# Tuning a nanobody against a PqqD family protein

The starting design is a 116-residue nanobody that sits against two helices of its target, a PqqD family protein from Hyphomicrobiales, and reaches onto a neighbouring loop and strands. Nothing here has been measured: all structures and outcomes come from computational prediction.

Target sequence: MDSISEDACFEPVSNLEVSEVPDGFVIYDEPNGKVHYLNPTAAIIYSLCNGKKTVADIQSFIRSAYETDEKTELDGFFQELSDANLIVKRK

Starting nanobody: EVKLVESGGGLVQPGGSLRLSCAASGSLSSLLIVGWYRQTPGKQRDLVADIILDSLIKYGDSVKGRFTISRDNTKNTVYLQMNSLKPEDTAVYYCYGQTLLNKEYWGQGTQVTVSS

Modelled complex:
Amino acid sequence: MDSISEDACFEPVSNLEVSEVPDGFVIYDEPNGKVHYLNPTAAIIYSLCNGKKTVADIQSFIRSAYETDEKTELDGFFQELSDANLIVKRK
Amino acid sequence: EVKLVESGGGLVQPGGSLRLSCAASGSLSSLLIVGWYRQTPGKQRDLVADIILDSLIKYGDSVKGRFTISRDNTKNTVYLQMNSLKPEDTAVYYCYGQTLLNKEYWGQGTQVTVSS
Repeated sequence: MDSISEDACFEPVSNLEVSEVPDGFVIYDEPNGKVHYLNPTAAIIYSLCNGKKTVADIQSFIRSAYETDEKTELDGFFQELSDANLIVKRK
Repeated sequence: EVKLVESGGGLVQPGGSLRLSCAASGSLSSLLIVGWYRQTPGKQRDLVADIILDSLIKYGDSVKGRFTISRDNTKNTVYLQMNSLKPEDTAVYYCYGQTLLNKEYWGQGTQVTVSS
């Protein structure tokens, strides 16, 4: 997957089982027999991928919440979640 | 389980003000996103304003500077203060909420009409 557009919206892949745990999420992908662990930051990013928030919207929130002005490291979260088939780009 | 009920809509003249309220059953603090959307007939619902984790507020471009969203967790209520209203603000306004686990809640809507 190439670069992630700031205007892109992601939504969660359907039919995953998501459980809240003290340090984030556990996501069970039964068809593929996989269990994914999301730390607190990844869990928040995943939750904001609701088909309505753009990548730019989510980055703005995370930078504000974590008092960081650095611009690019957040693309890695979207790429990792997408590569793991936890989120999918909405048209 | 959360239920959202809007109030405060009505008829107002251009340049006037209205304050919408959204009362929640269940705790607003359980919602990741709370906000307001609006819809005119034949169109999709558009973002008016939202708050993420009581931290980041975003406004739709057409209302920025005129509308203010706020929340009061002790009253379990979200507010939308609408100032300098224009005829194009006429719409049904919906309260919106989303949990951390991607469950969405919508209110029934309240009509706002801006007309001379």

Residues are numbered sequentially along each chain, without an antibody numbering scheme. In the binder's CDR1, L32 rests on target S47 and L48, and I33 on L48. In CDR2, I52 lies against target L48 and F61, and L56 against F61. In CDR3, Q98 and the backbone of L100 hydrogen-bond to target S47, Q98 also bonds to target N50, and L101 leans on target F25. Salt bridges join binder D50, K58 and E104 to target K53, D57 and K52, respectively.

Each round mutates the best design so far, called the parent, and is compared with it.

## CDR3 and the end of CDR2

Round 1 changes N to G at position 102, in CDR3. Our model suggests that this hinders recognition of the target. The asparagine only grazes target P12, Y46 and S47, yet with glycine there is no reliable pose. Glycine removes the side chain and frees the backbone, which may unsettle the loop. The parent stays.

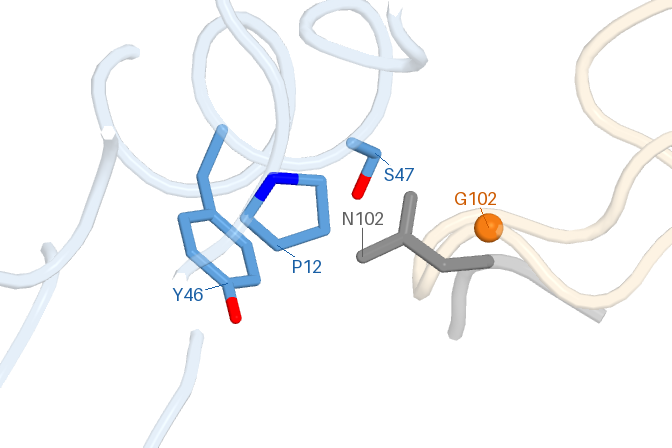
N to G at position 102, laid onto the parent's pose, with the old side chain gray, the new residue orange and target P12, Y46 and S47 blue. Here and below, any dashes link polar atoms that lie close in one sampled model; the discussion ignores those that don't recur across predictions.

Round 2 changes K to F at position 58, in CDR2. In this variant, the predicted interaction is greatly strengthened. The salt bridge to target D57 gives way to packing against the same residue, the pose shifts, and binder framework residue Y37 comes to rest on target K52. An exposed salt bridge is often worth little, and losing a positive charge near target K53 may help the binder settle. This variant becomes the parent.

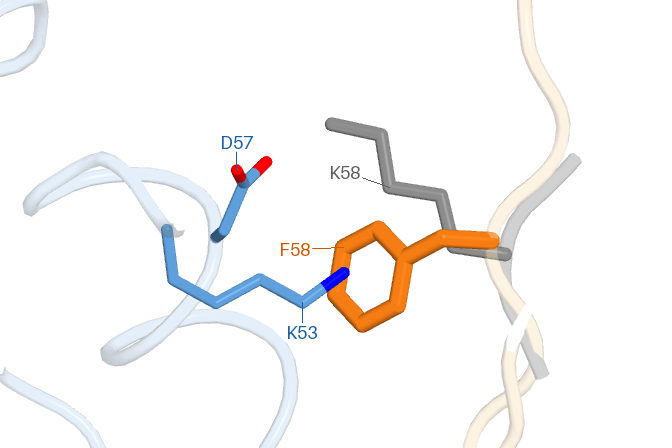
K to F at position 58, with target K53 and D57.

Round 3 changes Y to L at position 96, at the base of CDR3. The variant is predicted to be strongly affinity-lowering. The tyrosine lies against target K52, whereas the leucine variant cannot be placed with confidence. A flat ring probably supports the long lysine side chain better than a branched leucine does. The tyrosine is kept.

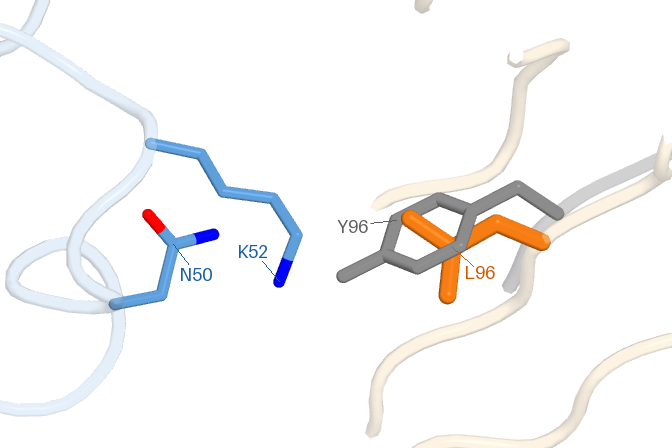
Y to L at position 96, with target N50 and K52.

Round 4 changes F to L at position 58. Against the parent, predicted binding is about equivalent. Leucine still meets target D57 and also touches K53. Nearby, binder I52 gains contact with target K53, while binder S55 makes a backbone hydrogen bond to target S64 and touches A65. A ring is apparently not essential here, but with no clear gain, F58 stays.

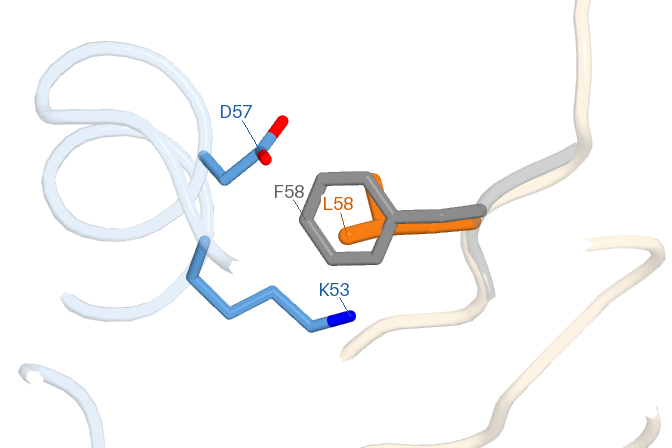
F to L at position 58, with target K53 and D57.

Round 5 changes L to V at position 101, in CDR3. This variant is expected to bind more loosely than the parent. Both side chains sit against target F25, so the contacts alone do not explain the loss. The shorter valine may cover the ring less well, and the mutation is dropped.

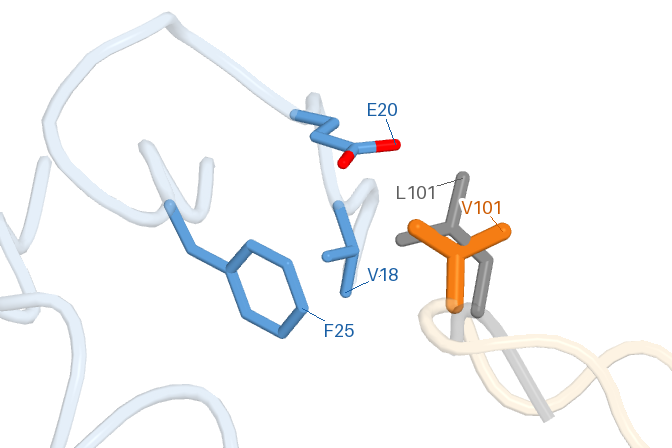
L to V at position 101, with target V18, E20 and F25.

## The F61 helix and the S47 contact

Round 6 changes L to I at position 56, in CDR2. Our model suggests that recognition is essentially unaffected. Isoleucine keeps the leucine's contacts with target S60 and F61 and extends to S64. This stretch of helix seems to accept either aliphatic shape, and the parent is unchanged.

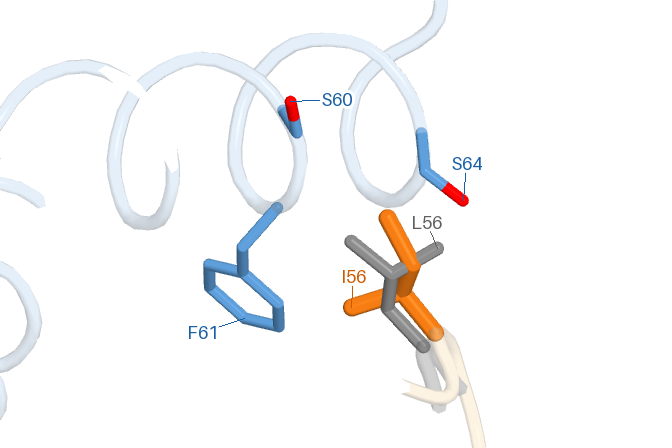
L to I at position 56, with target S60, F61 and S64.

Round 7 combines L to I at position 56 with F to Y at position 58. The modelled interaction is weakened. Binder I56 now touches only target F61, and Y58 hydrogen-bonds to the backbone of target D57 and F61, where phenylalanine simply packed against D57. Because isoleucine alone is neutral, suspicion falls on the tyrosine or the pairing. Neither mutation is kept.

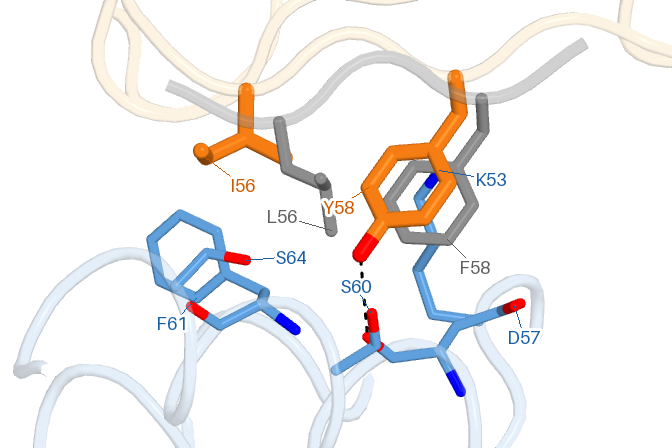
F to Y at position 58 and L to I at position 56, with target K53, D57, S60, F61 and S64.

Round 8 makes only the change of F to Y at position 58. It is predicted to lower affinity sharply. The phenylalanine's packing on target D57 gives way to an uncertain pose. A hydroxyl at the ring's tip may be hard to fit against the helix, although the contacts do not show why the loss is milder alongside I56. The parent stands.

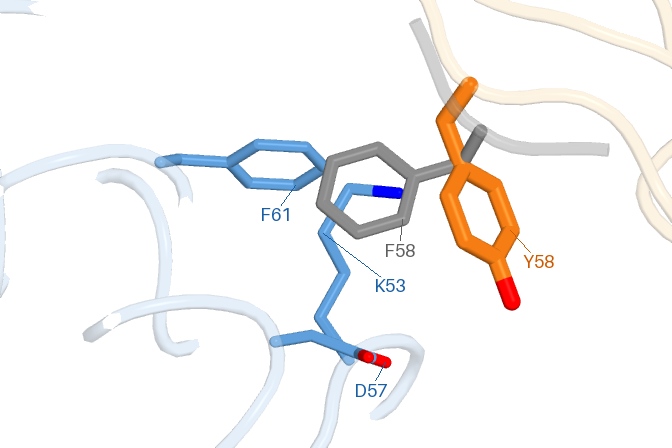
F to Y at position 58, with target K53, D57 and F61.

Round 9 pairs L to V at position 56 with L to P at position 100. Compared with the parent, predicted binding is stronger. Valine stays on target F61 but leaves S60. Proline gives up the leucine's contact with target F25 while keeping the backbone hydrogen bond to S47, and binder L101 gains contact with target E20. Proline may stiffen CDR3 in a useful shape, but neither mutation is tested alone, so the credit belongs to the pair. Both enter the parent.

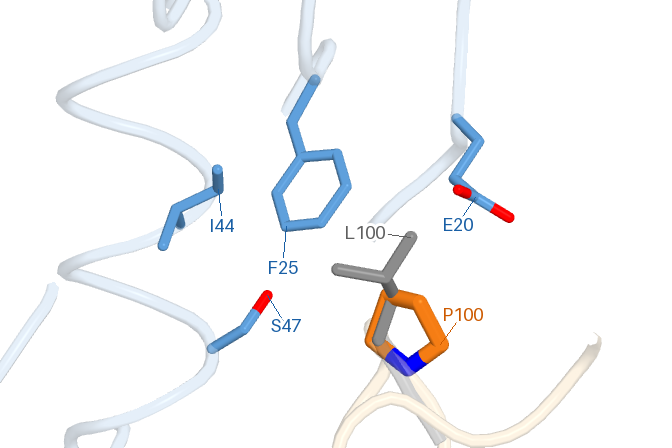
L to P at position 100, with target E20, F25, I44 and S47.

## Around the N50 to K53 loop and nearby strands

Round 10 changes L to Y at position 101 and E to D at position 104. The variant is expected to bind much more loosely. Tyrosine keeps the leucine's contacts with target V18, E20 and F25 and adds a hydrogen bond to E20, while aspartate retains the salt bridge to target K52. Binder V56, F58 and Q98 also gain packing on target S64, F61 and N50, respectively. These contacts do not explain the loss, and neither mutation can be singled out. Both are discarded.

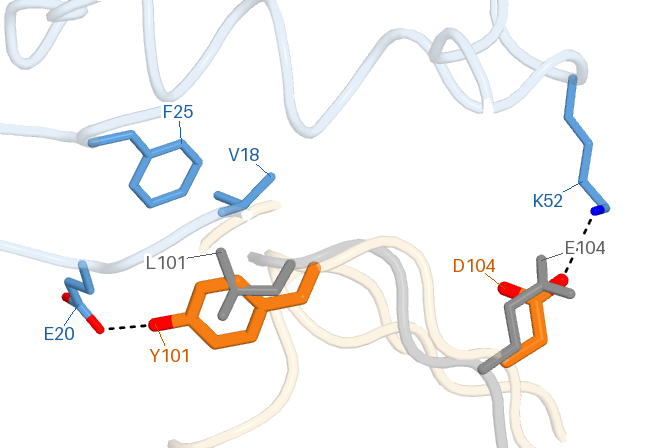
L to Y at position 101 and E to D at position 104, with target V18, E20, F25 and K52.

Round 11 changes D to Y at position 50, in CDR2. Our model suggests that this severely hinders recognition. The aspartate forms a salt bridge with target K53, and the tyrosine variant has no dependable pose. Replacing a small anion with a bulky neutral ring probably leaves that lysine unpaired and crowded. The aspartate remains.

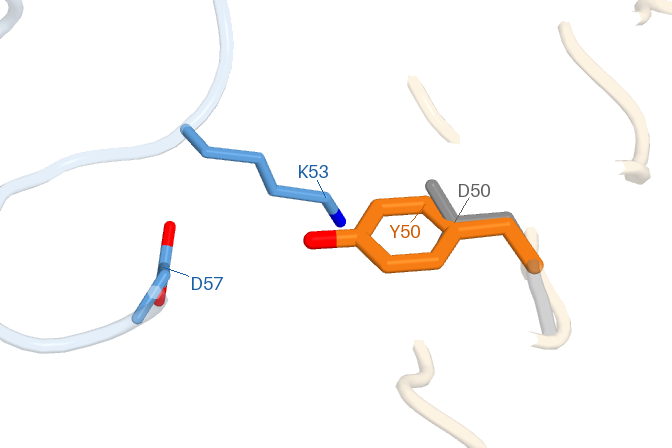
D to Y at position 50, laid onto the parent's pose, with target K53 and D57.

Round 12 changes Q to K at position 98, in CDR3. The computed interaction is greatly weakened. Glutamine hydrogen-bonds to target N50 and the backbone of S47, but with lysine no convincing pose emerges. An amide can both donate and accept hydrogen bonds, whereas lysine only donates and brings a positive charge toward a loop that already carries lysines. Either could account for the loss, and Q98 stays.

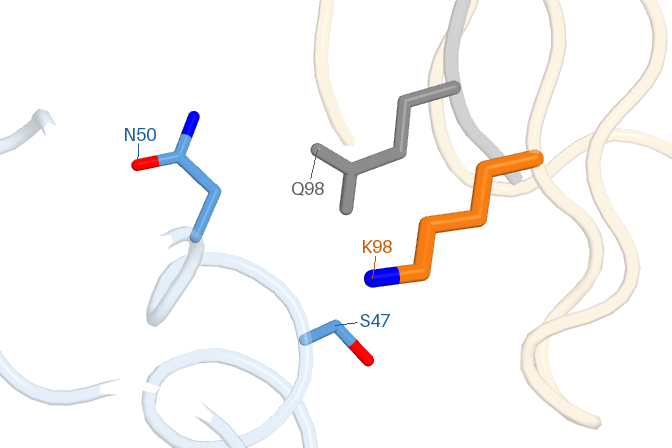
Q to K at position 98, with target S47 and N50.

Round 13 combines F to S at position 58 with Y to F at position 96. The variant is predicted to be roughly affinity-preserving. Serine loses the packing on target D57 and merely brushes K53. Binder F96 packs against target K52, where this parent's tyrosine only skims N50 and K52, and binder V56 reaches target S64. The two mutations may offset each other, or round 2 may owe more to removing lysine than to adding a ring. The parent is retained.

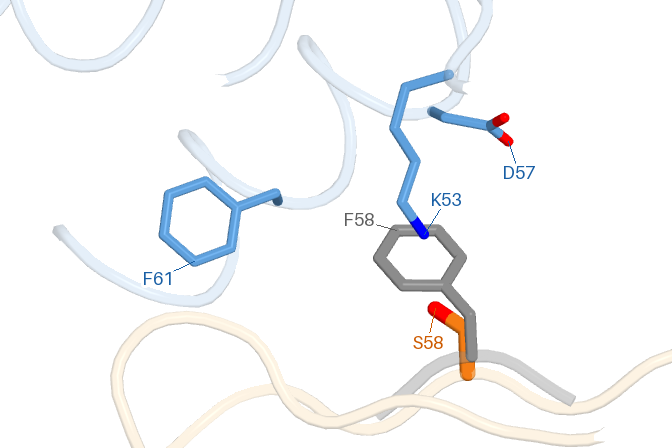
F to S at position 58, with target K53, D57 and F61.

Round 14 changes N to H at position 102. Relative to the parent, modelled binding is stronger. Asparagine makes only glancing contact with target P12, Y46, S47 and C49. Histidine packs against target P12, Y46, S47 and N50 and hydrogen-bonds to the backbone of Y46, S47 and C49. Its polar ring appears to fill the space at the helix end while engaging the exposed backbone, which also fits the loss with glycine. H102 is carried forward.

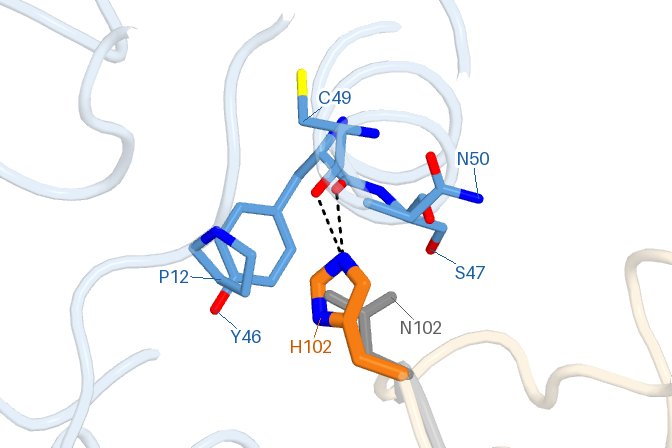
N to H at position 102, with target P12, Y46, S47, C49 and N50.

## CDR1 and the L48 patch

Round 15 changes I to T at position 33. This variant is expected to bind far more loosely. Isoleucine sits against target L48, while threonine hardly reaches L48 or K53. New contacts from binder I52, F58 and W106 to target K53, F61 and K52, respectively, do not compensate. The smaller, polar side chain probably leaves a hydrophobic spot poorly covered, and I33 is kept.

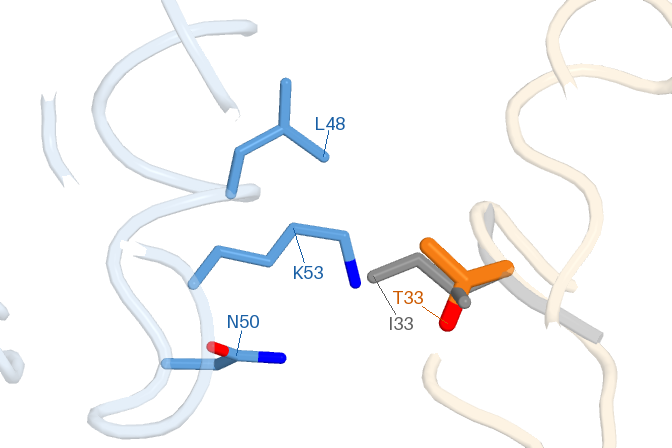
I to T at position 33, with target L48, N50 and K53.

Round 16 changes I to F at position 33 and E to Y at position 104. Our model suggests a large loss of recognition. Phenylalanine keeps the contact with target L48 and, like binder F58, now touches target K53. Y104 loses the salt bridge to target K52 and only grazes N50, while binder H102 loses its hydrogen bonds to the backbone of target S47 and C49. Added bulk, lost charge or both could be responsible, and the parent stays.

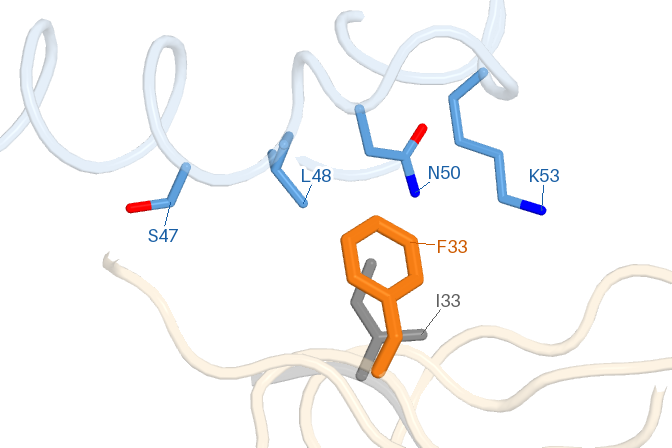
I to F at position 33, with target S47, L48, N50 and K53.

Round 17 changes L to R at position 32 and S to K at position 55, the latter in CDR2. The predicted interaction is greatly weakened. In the parent, L32 rests on target S47 and L48, and S55 lightly touches target F61, but the variant has no trustworthy pose. Both mutations place long, charged side chains near hydrophobic surface, a plausible cause that cannot be pinned on either one. Neither is kept.

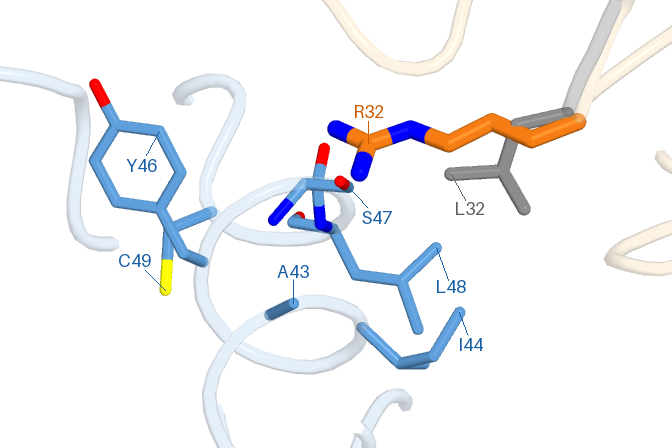
L to R at position 32, laid onto the parent's pose, with target A43, I44, Y46, S47, L48 and C49.

## The interface as a whole

The best design is the round 14 variant, which carries V56, F58, P100 and H102. It has a confidently modelled interface and is predicted to bind far better than the starting nanobody.

Final nanobody: EVKLVESGGGLVQPGGSLRLSCAASGSLSSLLIVGWYRQTPGKQRDLVADIILDSVIFYGDSVKGRFTISRDNTKNTVYLQMNSLKPEDTAVYYCYGQTPLHKEYWGQGTQVTVSS

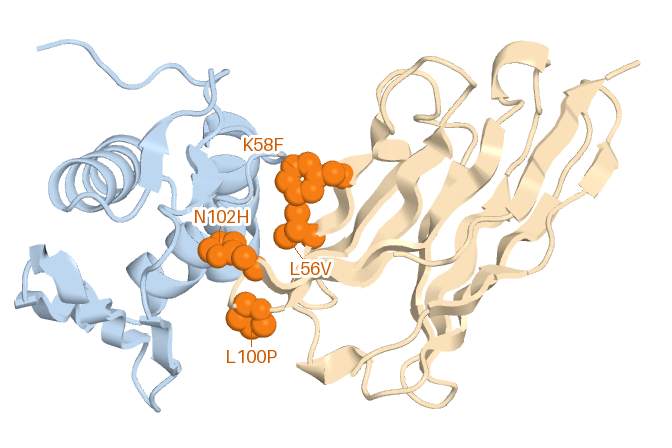
The final complex, with the target pale blue, the binder pale orange and the side chains that differ from the start as orange spheres.

The predictions favor aliphatic cover for target L48 and F61, supplied by binder L32, I33, I52, L53 and V56, with L101 over target V18, E20 and F25. Around target S47, they favor hydrogen bonds from binder Q98, the backbone of P100 and a histidine at position 102. Target K53 and K52 pair with acidic binder D50 and E104, and K52 also appears to suit aromatic neighbours at binder positions 37 and 96. At binder position 58, phenylalanine or leucine is preferred to lysine or tyrosine.

The predictions disfavor shrinking binder residues 33, 101 or 102, replacing D50 with a bulky neutral residue, and adding positive charge at position 98 or at 32 and 55 together. Extra contacts alone are a poor guide, since several variants gain them and still lose predicted affinity.